Worked Problems in Binding a Redoxin Domain

A tryptophan beside a pair of cysteines is the most distinctive feature of this site. It belongs to the Trp-Cys motif typical of thioredoxin-like proteins, and here it offers a binder a broad aromatic surface. The target is a redoxin domain protein from Bacteroidales; the binder is a 64-residue minibinder. Every structure and every effect on binding described here comes from prediction models, not from laboratory tests.

Target sequence: MKEETDNRDTGFIVAVGDPAPDFQIHYQDGNTQSLKSLRGKVVLIQFAASWCKVCQDIMPLMEREFNLRYKSHPDFTLFAVCRGQTPEEVQQFAEKVKVTYPLTLDEDESIFRLYALAKAGVTRNVLIDKDGKIVYLTRLYNEQEFAQLNKTIDSLLQP
Starting binder sequence: GPVTKELIKEMEELVDEIWDLAKKFGLEYIAYNFIDLVEMVKDEEEAEKLKKEMEEFLEELKAR

Predicted starting complex, target first:
Amino acid sequence: MKEETDNRDTGFIVAVGDPAPDFQIHYQDGNTQSLKSLRGKVVLIQFAASWCKVCQDIMPLMEREFNLRYKSHPDFTLFAVCRGQTPEEVQQFAEKVKVTYPLTLDEDESIFRLYALAKAGVTRNVLIDKDGKIVYLTRLYNEQEFAQLNKTIDSLLQP
Amino acid sequence: GPVTKELIKEMEELVDEIWDLAKKFGLEYIAYNFIDLVEMVKDEEEAEKLKKEMEEFLEELKAR
Repeated sequence: MKEETDNRDTGFIVAVGDPAPDFQIHYQDGNTQSLKSLRGKVVLIQFAASWCKVCQDIMPLMEREFNLRYKSHPDFTLFAVCRGQTPEEVQQFAEKVKVTYPLTLDEDESIFRLYALAKAGVTRNVLIDKDGKIVYLTRLYNEQEFAQLNKTIDSLLQP
Repeated sequence: GPVTKELIKEMEELVDEIWDLAKKFGLEYIAYNFIDLVEMVKDEEEAEKLKKEMEEFLEELKAR
């Protein structure tokens, strides 16, 4: 499909099929772990920020359709990477949106810039398979893309 | 009516201008939000309303 090879027009600098760029996940409590340490799990990354209206609008859907839907599955993880925000800003954001998946730090935007252009819009999701390969990308909200996200996660979690 | 490619291009150029100026004040995140909104507009009326909001913000930045 022609759109599948045109990720760069959306501001992504990664593509489906690429190994996911590694980085340190910075949790609010100060703990860290590498993305590589999550090999063996299906990983869904939401890029977000408290100033992002579209992100906030989709976060209840992310909670219901992904976080809670797969909550009991040991091989699934979801976290948000909060672009360009201080720990205090992310804490306030967490209190506002009330999702139960982690909101993680990217204060200097270095994690975002592994996946997208510096001037690109923030609202993006990246789905990574158990081998660390990017298998799906979303930009903004699109009902068909989010249905495909669920379908792909279901497929990847089958034994 | 549908949003023309020309109107979208105008709005994207406006976002770039906003970004360049807002960066001087640590406000570039507002331009990132406009990027998302521009991509979400569905018709010409919605686009023109957003464009006017962006122009007003740009003028506010220029006045700082």

Most of the starting interface comes from the binder's helix 2. Its Tyr29 and Tyr32 lie against target Trp51, Asn33 hydrogen-bonds to the backbone of target Lys53, and Asp36 and Glu39 form salt bridges with target Arg139. From helix 1, Trp19 rests on target Lys119. Each mutant below is compared with the parent sequence, the best design up to that point.

1. Problem. Binder Ile35, in helix 2, sits against target Gly121. What does p.Ile35Trp do? Solution. The mutation is predicted to impair binding, so the parent sequence stands. Trp35 has no reliably predicted placement. Its bulk may be too much for this spot.

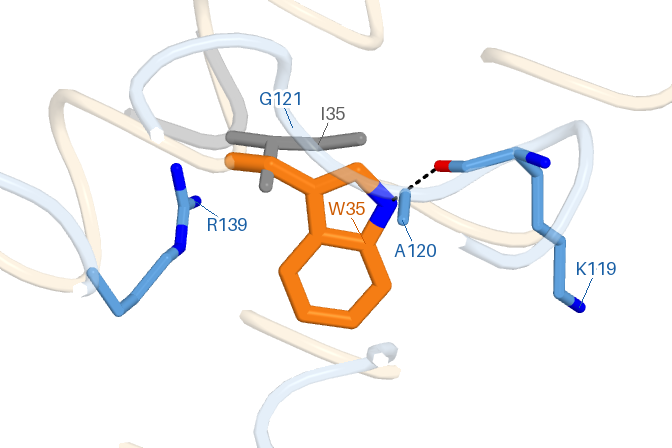
Close-up of p.Ile35Trp, old side chain gray, new one orange, with target Lys119, Ala120, Gly121 and Arg139 in blue. Throughout, dashed lines are the polar contacts of just the one model drawn; the text follows the consensus of the predictions, so the two can differ.

2. Problem. In helix 1, Trp19 covers target Lys119, while Glu12 has no lasting contact. What follows from p.Glu12Lys/p.Trp19Tyr? Solution. Computed binding goes up, and both mutations enter the parent sequence. Tyr19 still covers Lys119 and Lys12 gains no steady contact. A smaller aromatic ring seems sufficient at 19, but the pair was changed together, so neither mutation can claim the gain.

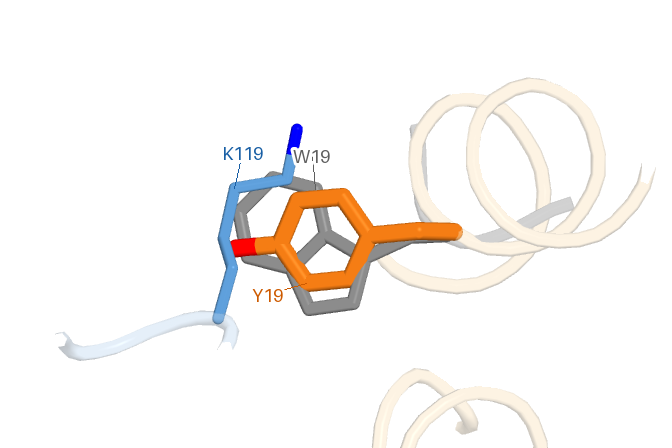
Close-up of p.Trp19Tyr with target Lys119.

3. Problem. Binder Tyr32 touches target Trp51, Arg83 and Lys119, and hydrogen-bonds to the backbone of target Ala118. What if p.Tyr32Leu removes the ring and hydroxyl? Solution. This single mutation is expected to help, and it is carried forward. Leu32 keeps Trp51 and Lys119 but gives up the rest. The hydrogen bond was apparently dispensable; the contacts alone do not show where the gain arises.

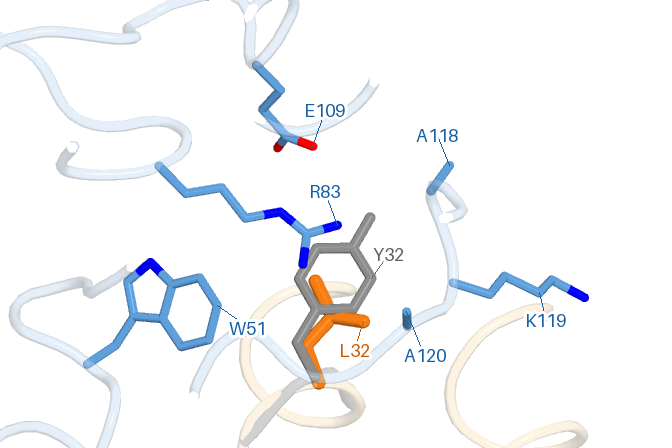
Close-up of p.Tyr32Leu with target Trp51, Arg83, Glu109, Ala118, Lys119 and Ala120.

4. Problem. Helix 2 now has Ile35 grazing target Gly121 and Arg139, and Met40 against Val54 and Leu140. Between them, Asp36 bridges to Arg139, hydrogen-bonds to Thr123 and touches Val54, Gly121 and Leu140. How does p.Ile35Ala/p.Asp36Glu/p.Met40Ile fare? Solution. Computed binding goes down sharply, and the parent sequence is kept. None of the new side chains has a trustworthy predicted position. Changed size at all of these sites may spoil the fit, but the mutant cannot say which change matters.

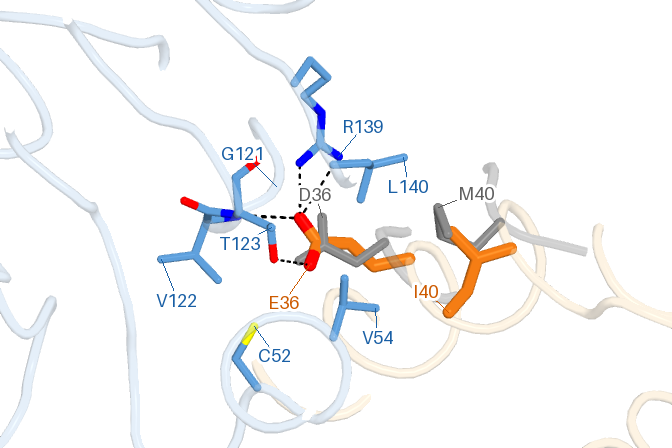
Close-up of p.Asp36Glu and p.Met40Ile with target Cys52, Val54, Gly121, Val122, Thr123, Arg139 and Leu140.

5. Problem. Binder Tyr29 lies on target Trp51, Ile35 only grazes Gly121 and Arg139, and Met40 covers Val54 and Leu140. What does p.Tyr29His/p.Ile35Leu/p.Met40Gln change? Solution. The mutant is predicted to improve binding and becomes the parent sequence. His29 stays on Trp51, Leu35 settles on Ala120, and Gln40 keeps its neighbors while adding a hydrogen bond to the backbone of Tyr141. That polar addition is a plausible contributor, though the mutations are not separated.

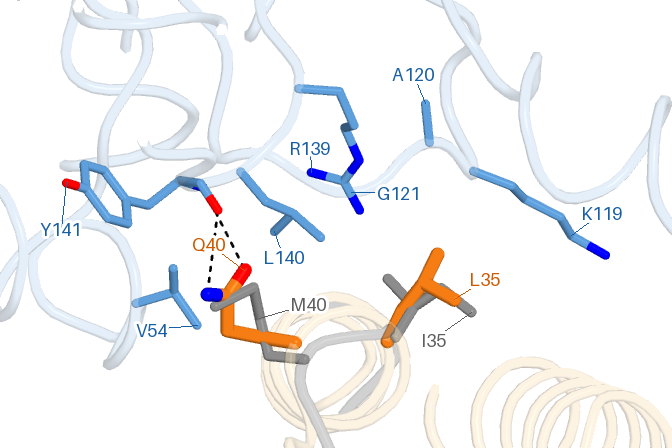
Close-up of p.Met40Gln and p.Ile35Leu with target Val54, Lys119, Ala120, Gly121, Arg139, Leu140 and Tyr141.

6. Problem. Leu32 touches target Trp51 and Lys119, Asn33 touches Trp51 and hydrogen-bonds to the backbone of Lys53, and Leu35 sits on Ala120. What happens with p.Leu32Ile/p.Asn33Leu/p.Leu35Met? Solution. It is expected to hurt, and nothing is carried forward. Ile32 shifts to Trp51, Arg83 and Gly121, Leu33 keeps only Trp51, and Met35 moves to Gly121. Leucine's side chain cannot replace asparagine's hydrogen bond, one likely cost among several possible ones.

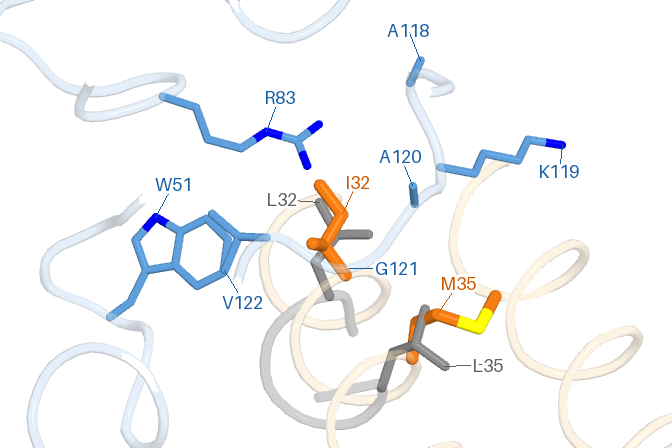
Close-up of p.Leu32Ile and p.Leu35Met with target Trp51, Arg83, Ala118, Lys119, Ala120, Gly121 and Val122.

7. Problem. Binder Leu37 rests on target Lys53, and Glu39 forms a salt bridge with Arg139. What does p.Leu37Ile/p.Glu39Lys do? Solution. Computed binding falls a long way, leaving the parent sequence unchanged. Neither new side chain is placed with confidence. Lys39 would set positive charge near positive Arg139, a probable source of repulsion, though Leu37 changed too.

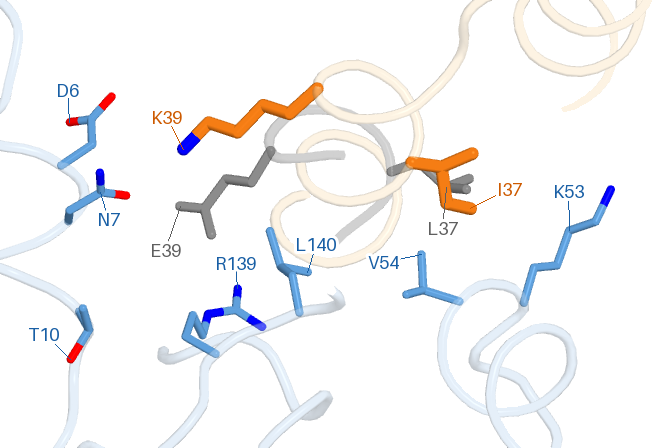
Close-up of p.Glu39Lys and p.Leu37Ile with target Asp6, Asn7, Thr10, Lys53, Val54, Arg139 and Leu140.

8. Problem. Lys12 hydrogen-bonds to the backbone of target Asn7. Asp36 keeps its salt bridge to Arg139 and its hydrogen bonds to Thr123 and the backbones of Val122 and Thr123. What of p.Lys12Pro/p.Asp36Pro? Solution. The mutant is predicted to impair binding severely and is dropped. No dependable pose emerges for either proline. Proline carries no charge and usually disrupts a helix interior, so both changes are suspect.

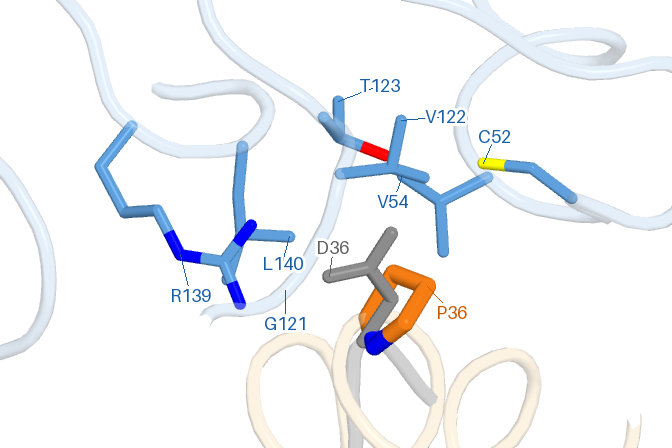
Close-up of p.Asp36Pro, laid onto the earlier design's pose, with target Cys52, Val54, Gly121, Val122, Thr123, Arg139 and Leu140.

9. Problem. Lys5 has no steady contact, Leu32 covers target Trp51 and Lys119, and Glu39 pairs with Arg139. What results from p.Lys5Pro/p.Leu32Ile/p.Glu39Gln? Solution. Computed binding goes down and the parent sequence remains. Ile32 again turns to Trp51, Arg83 and Gly121. Gln39 hydrogen-bonds to Arg139 and the backbone of Asp9, while Gln40 loses its bond to the Tyr141 backbone. The branched side chain at 32 may fit less well, but the mutations are confounded.

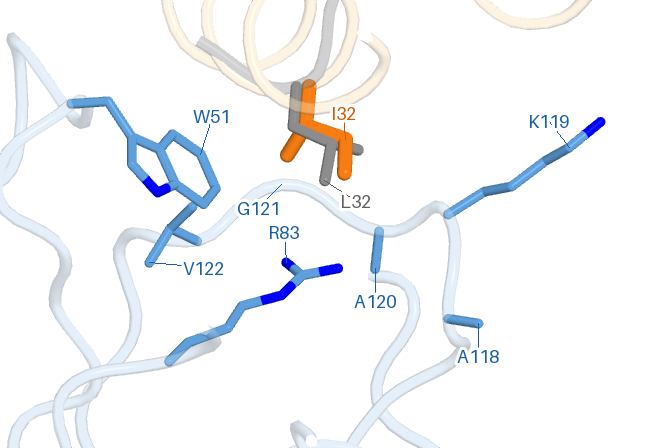
Close-up of p.Leu32Ile with target Trp51, Arg83, Ala118, Lys119, Ala120, Gly121 and Val122.

10. Problem. His29 lies on target Trp51 and Leu35 on Ala120. What does p.His29Asn/p.Leu35Ser bring? Solution. A large predicted loss of binding, so neither mutation is kept. Asn29 still reaches Trp51, but Ser35 merely grazes Gly121 and Arg139, and neighboring Asp36 loses its backbone hydrogen bonds to Val122 and Thr123. Serine is probably too small and polar to replace leucine, although Asn29 may share the blame.

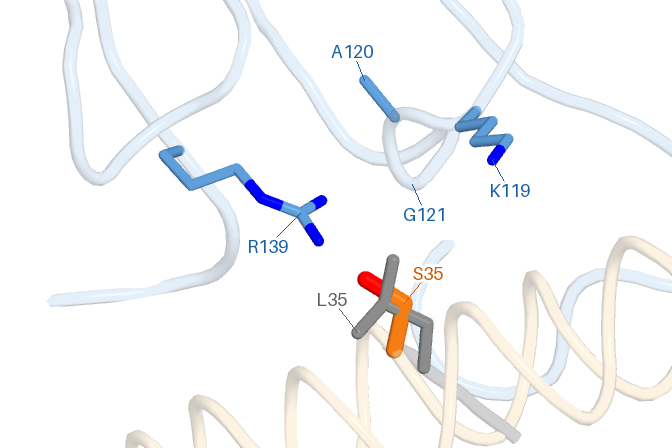
Close-up of p.Leu35Ser with target Lys119, Ala120, Gly121 and Arg139.

11. Problem. Lys5 and Glu6 make no steady contact, whereas Leu35 sits on target Ala120. What does p.Lys5Arg/p.Glu6Asn/p.Leu35Tyr do? Solution. It is expected to hurt, and the parent sequence holds. Tyr35 touches Lys119 and Ala120, yet Leu32 loses Lys119, Leu37 loses Lys53 and Gln40 loses its hydrogen bond to Tyr141. A large ring at 35 may crowd its neighbors.

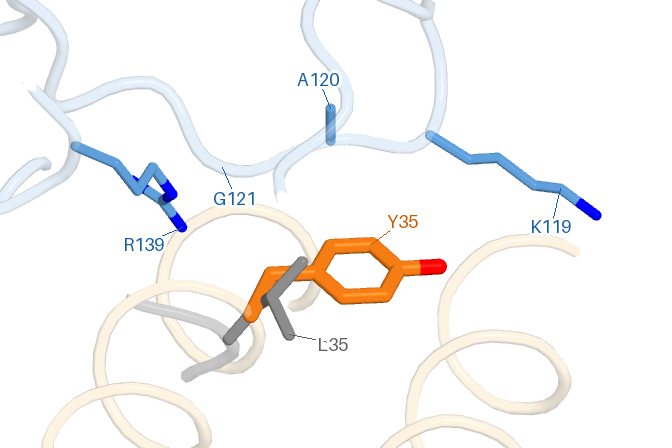
Close-up of p.Leu35Tyr with target Lys119, Ala120, Gly121 and Arg139.

12. Problem. His29 and Asn33 both touch target Trp51, Asn33 also bonds to the Lys53 backbone, and Asp36 pairs with Arg139. What follows from p.His29Trp/p.Asn33Ile/p.Asp36Gln? Solution. Computed binding drops heavily, and the mutant is set aside. All of the new side chains lack a credible placement. Isoleucine's side chain cannot hydrogen-bond and neutral glutamine cannot form a salt bridge; either loss could matter.

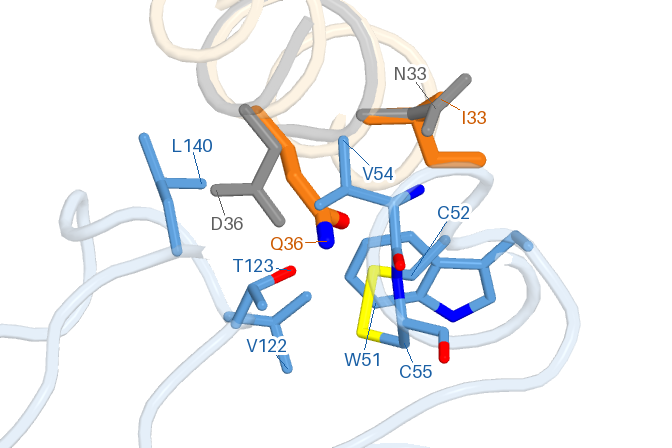
Close-up of p.Asp36Gln and p.Asn33Ile, laid onto the earlier design's pose, with target Trp51, Cys52, Val54, Cys55, Val122, Thr123 and Leu140.

13. Problem. Lys5, in helix 1, has no steady contact. What does p.Lys5Arg do alone? Solution. Predicted binding is essentially unchanged, and the parent sequence stays. Arg5 just brushes target Glu4 and Thr5. Positive charge is preserved, which fits the neutral result and makes this mutation an unlikely culprit in mutant 11.

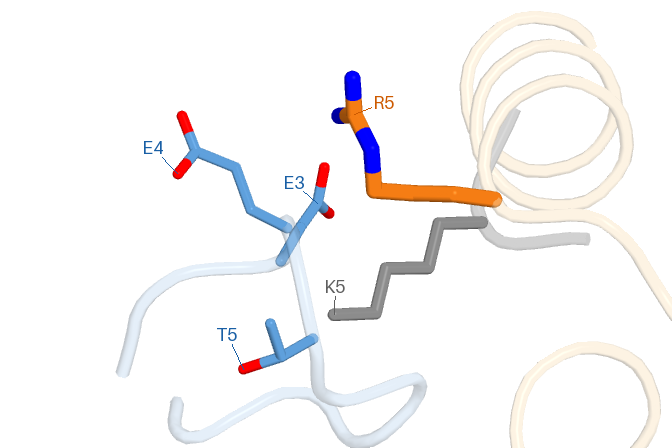
Close-up of p.Lys5Arg with target Glu3, Glu4 and Thr5.

14. Problem. Val41, in the loop after helix 2, has no steady target contact. What is the effect of p.Val41Ser? Solution. Binding is predicted to improve, and Ser41 joins the parent sequence. It makes no steady contact either, so the interface does not explain the gain.

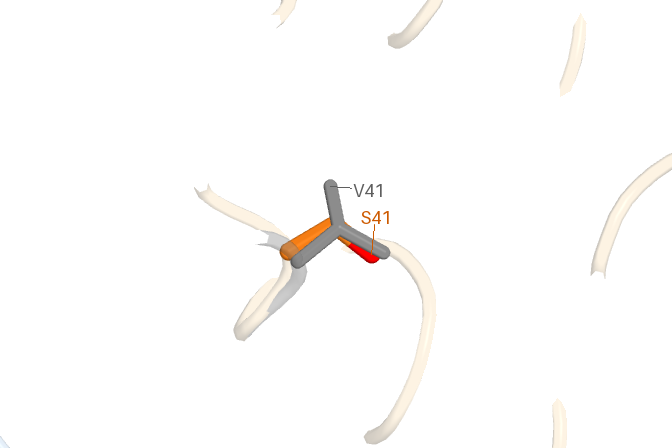
Close-up of p.Val41Ser, where no target residue is close enough to be drawn.

15. Problem. Leu37 rests on target Lys53. Does p.Leu37Gln matter? Solution. Little difference is expected, and leucine is retained. Gln37 still touches Lys53, and Asn33 gains a hydrogen bond to the backbone of Trp51. The site seems to accept a polar side chain of similar size.

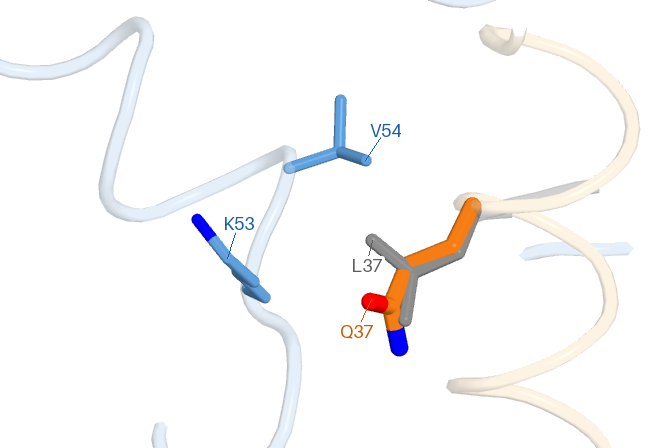
Close-up of p.Leu37Gln with target Lys53 and Val54.

16. Problem. Leu35 covers target Ala120, Asp36 pairs with Arg139, and Gln40 touches Val54 and Leu140 while bonding to the Tyr141 backbone. What does p.Leu35Glu/p.Asp36Lys/p.Gln40Ile do? Solution. The mutant is predicted to bind far worse, and the parent sequence continues. No new side chain is confidently positioned. Lys36 would face Arg139 with like charge, a likely but unisolated problem.

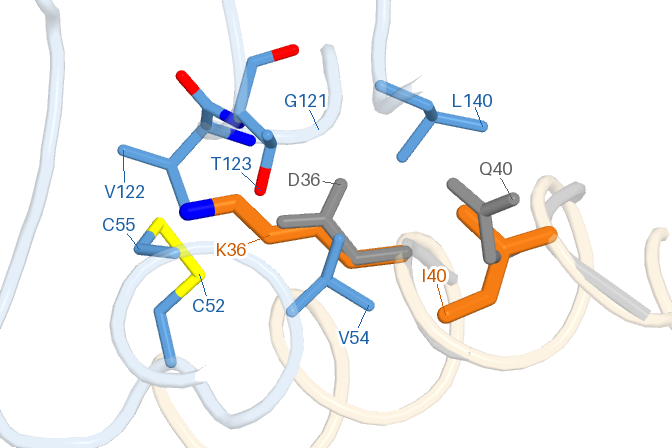
Close-up of p.Asp36Lys and p.Gln40Ile, laid onto the earlier design's pose, with target Cys52, Val54, Cys55, Gly121, Val122, Thr123 and Leu140.

17. Problem. Glu39 forms a salt bridge with target Arg139. What if p.Glu39Gln removes only the charge? Solution. Computed binding holds level, and glutamate is kept. Gln39 hydrogen-bonds to Arg139, and Gln40 additionally touches Tyr141. The hydrogen bond may make up for the lost charge pair. The loss in mutant 9 therefore more likely involves its other mutations.

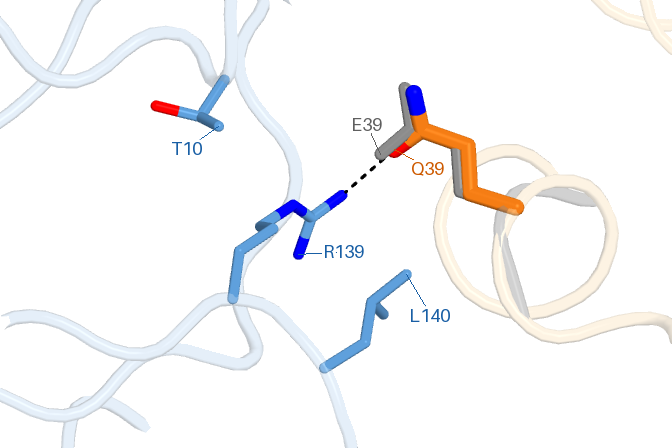
Close-up of p.Glu39Gln with target Thr10, Arg139 and Leu140.

18. Problem. Asp36 combines the Arg139 salt bridge, hydrogen bonds to Thr123 and the Val122 and Thr123 backbones, and contact with Val54, Gly121 and Leu140. What does p.Asp36Ser do alone? Solution. It is expected to hurt badly, so aspartate remains. Ser36 has no confident placement. Serine is smaller and uncharged, so it cannot form the salt bridge.

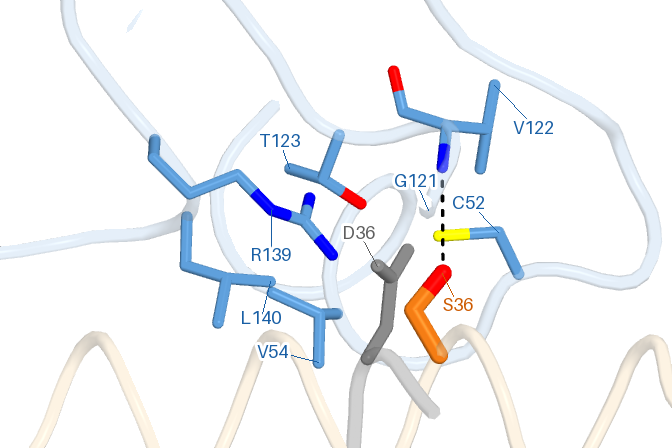
Close-up of p.Asp36Ser with target Cys52, Val54, Gly121, Val122, Thr123, Arg139 and Leu140.

19. Problem. The same Asp36 can be lengthened without losing its charge. What does p.Asp36Glu do alone? Solution. Computed binding again falls steeply, and the parent sequence is unchanged. Glu36 keeps the salt bridge and hydrogen bonds, trades Leu140 for Cys52 and Val122, and Gln40 loses its bond to the Tyr141 backbone. The extra length may disturb a tight fit, but the contacts do not account for so large a drop.

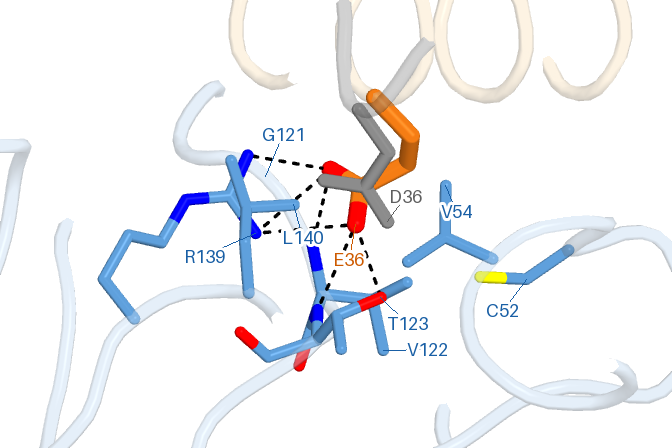
Close-up of p.Asp36Glu with target Cys52, Val54, Gly121, Val122, Thr123, Arg139 and Leu140.

The best design is thus the parent sequence from mutant 14, carrying p.Glu12Lys/p.Trp19Tyr/p.Tyr29His/p.Tyr32Leu/p.Ile35Leu/p.Met40Gln/p.Val41Ser. It is predicted to bind far better than the starting design.

Final binder sequence: GPVTKELIKEMKELVDEIYDLAKKFGLEHIALNFLDLVEQSKDEEEAEKLKKEMEEFLEELKAR

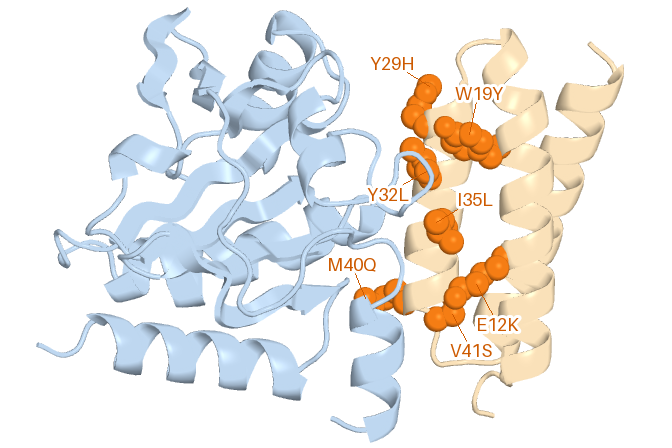
The whole final complex, target pale blue and binder pale orange, with the side chains that differ from the start as orange spheres.

What does this target want from a binder? The predictions favor, above all, aspartate at 36, facing target Arg139 and Thr123. Serine and glutamate each fail there alone, so neither a small polar group nor negative charge by itself is enough. At 35 they favor a mid-sized aliphatic side chain such as leucine; tryptophan alone does worse, and alanine, serine, methionine, tyrosine and glutamate all appear in losing combinations. Leucine suits 32, against target Trp51 and Lys119, better than tyrosine, while isoleucine there occurs only in losing mutants.

An aromatic side chain at 29 pairs sensibly with Trp51, and tyrosine at 19 with Lys119, but the gains there came in combinations. Asparagine at 33 is worth keeping for its bond to the Lys53 backbone, though its replacements were never tested alone. Glutamine at 40 is similarly promising for reaching the Tyr141 backbone. Position 39 accepts glutamate or glutamine, and lysine is best avoided near Arg139. Position 37 tolerates leucine or glutamine. Finally, serine at 41 helps in the predictions without touching the target, a reminder that contacts do not explain everything.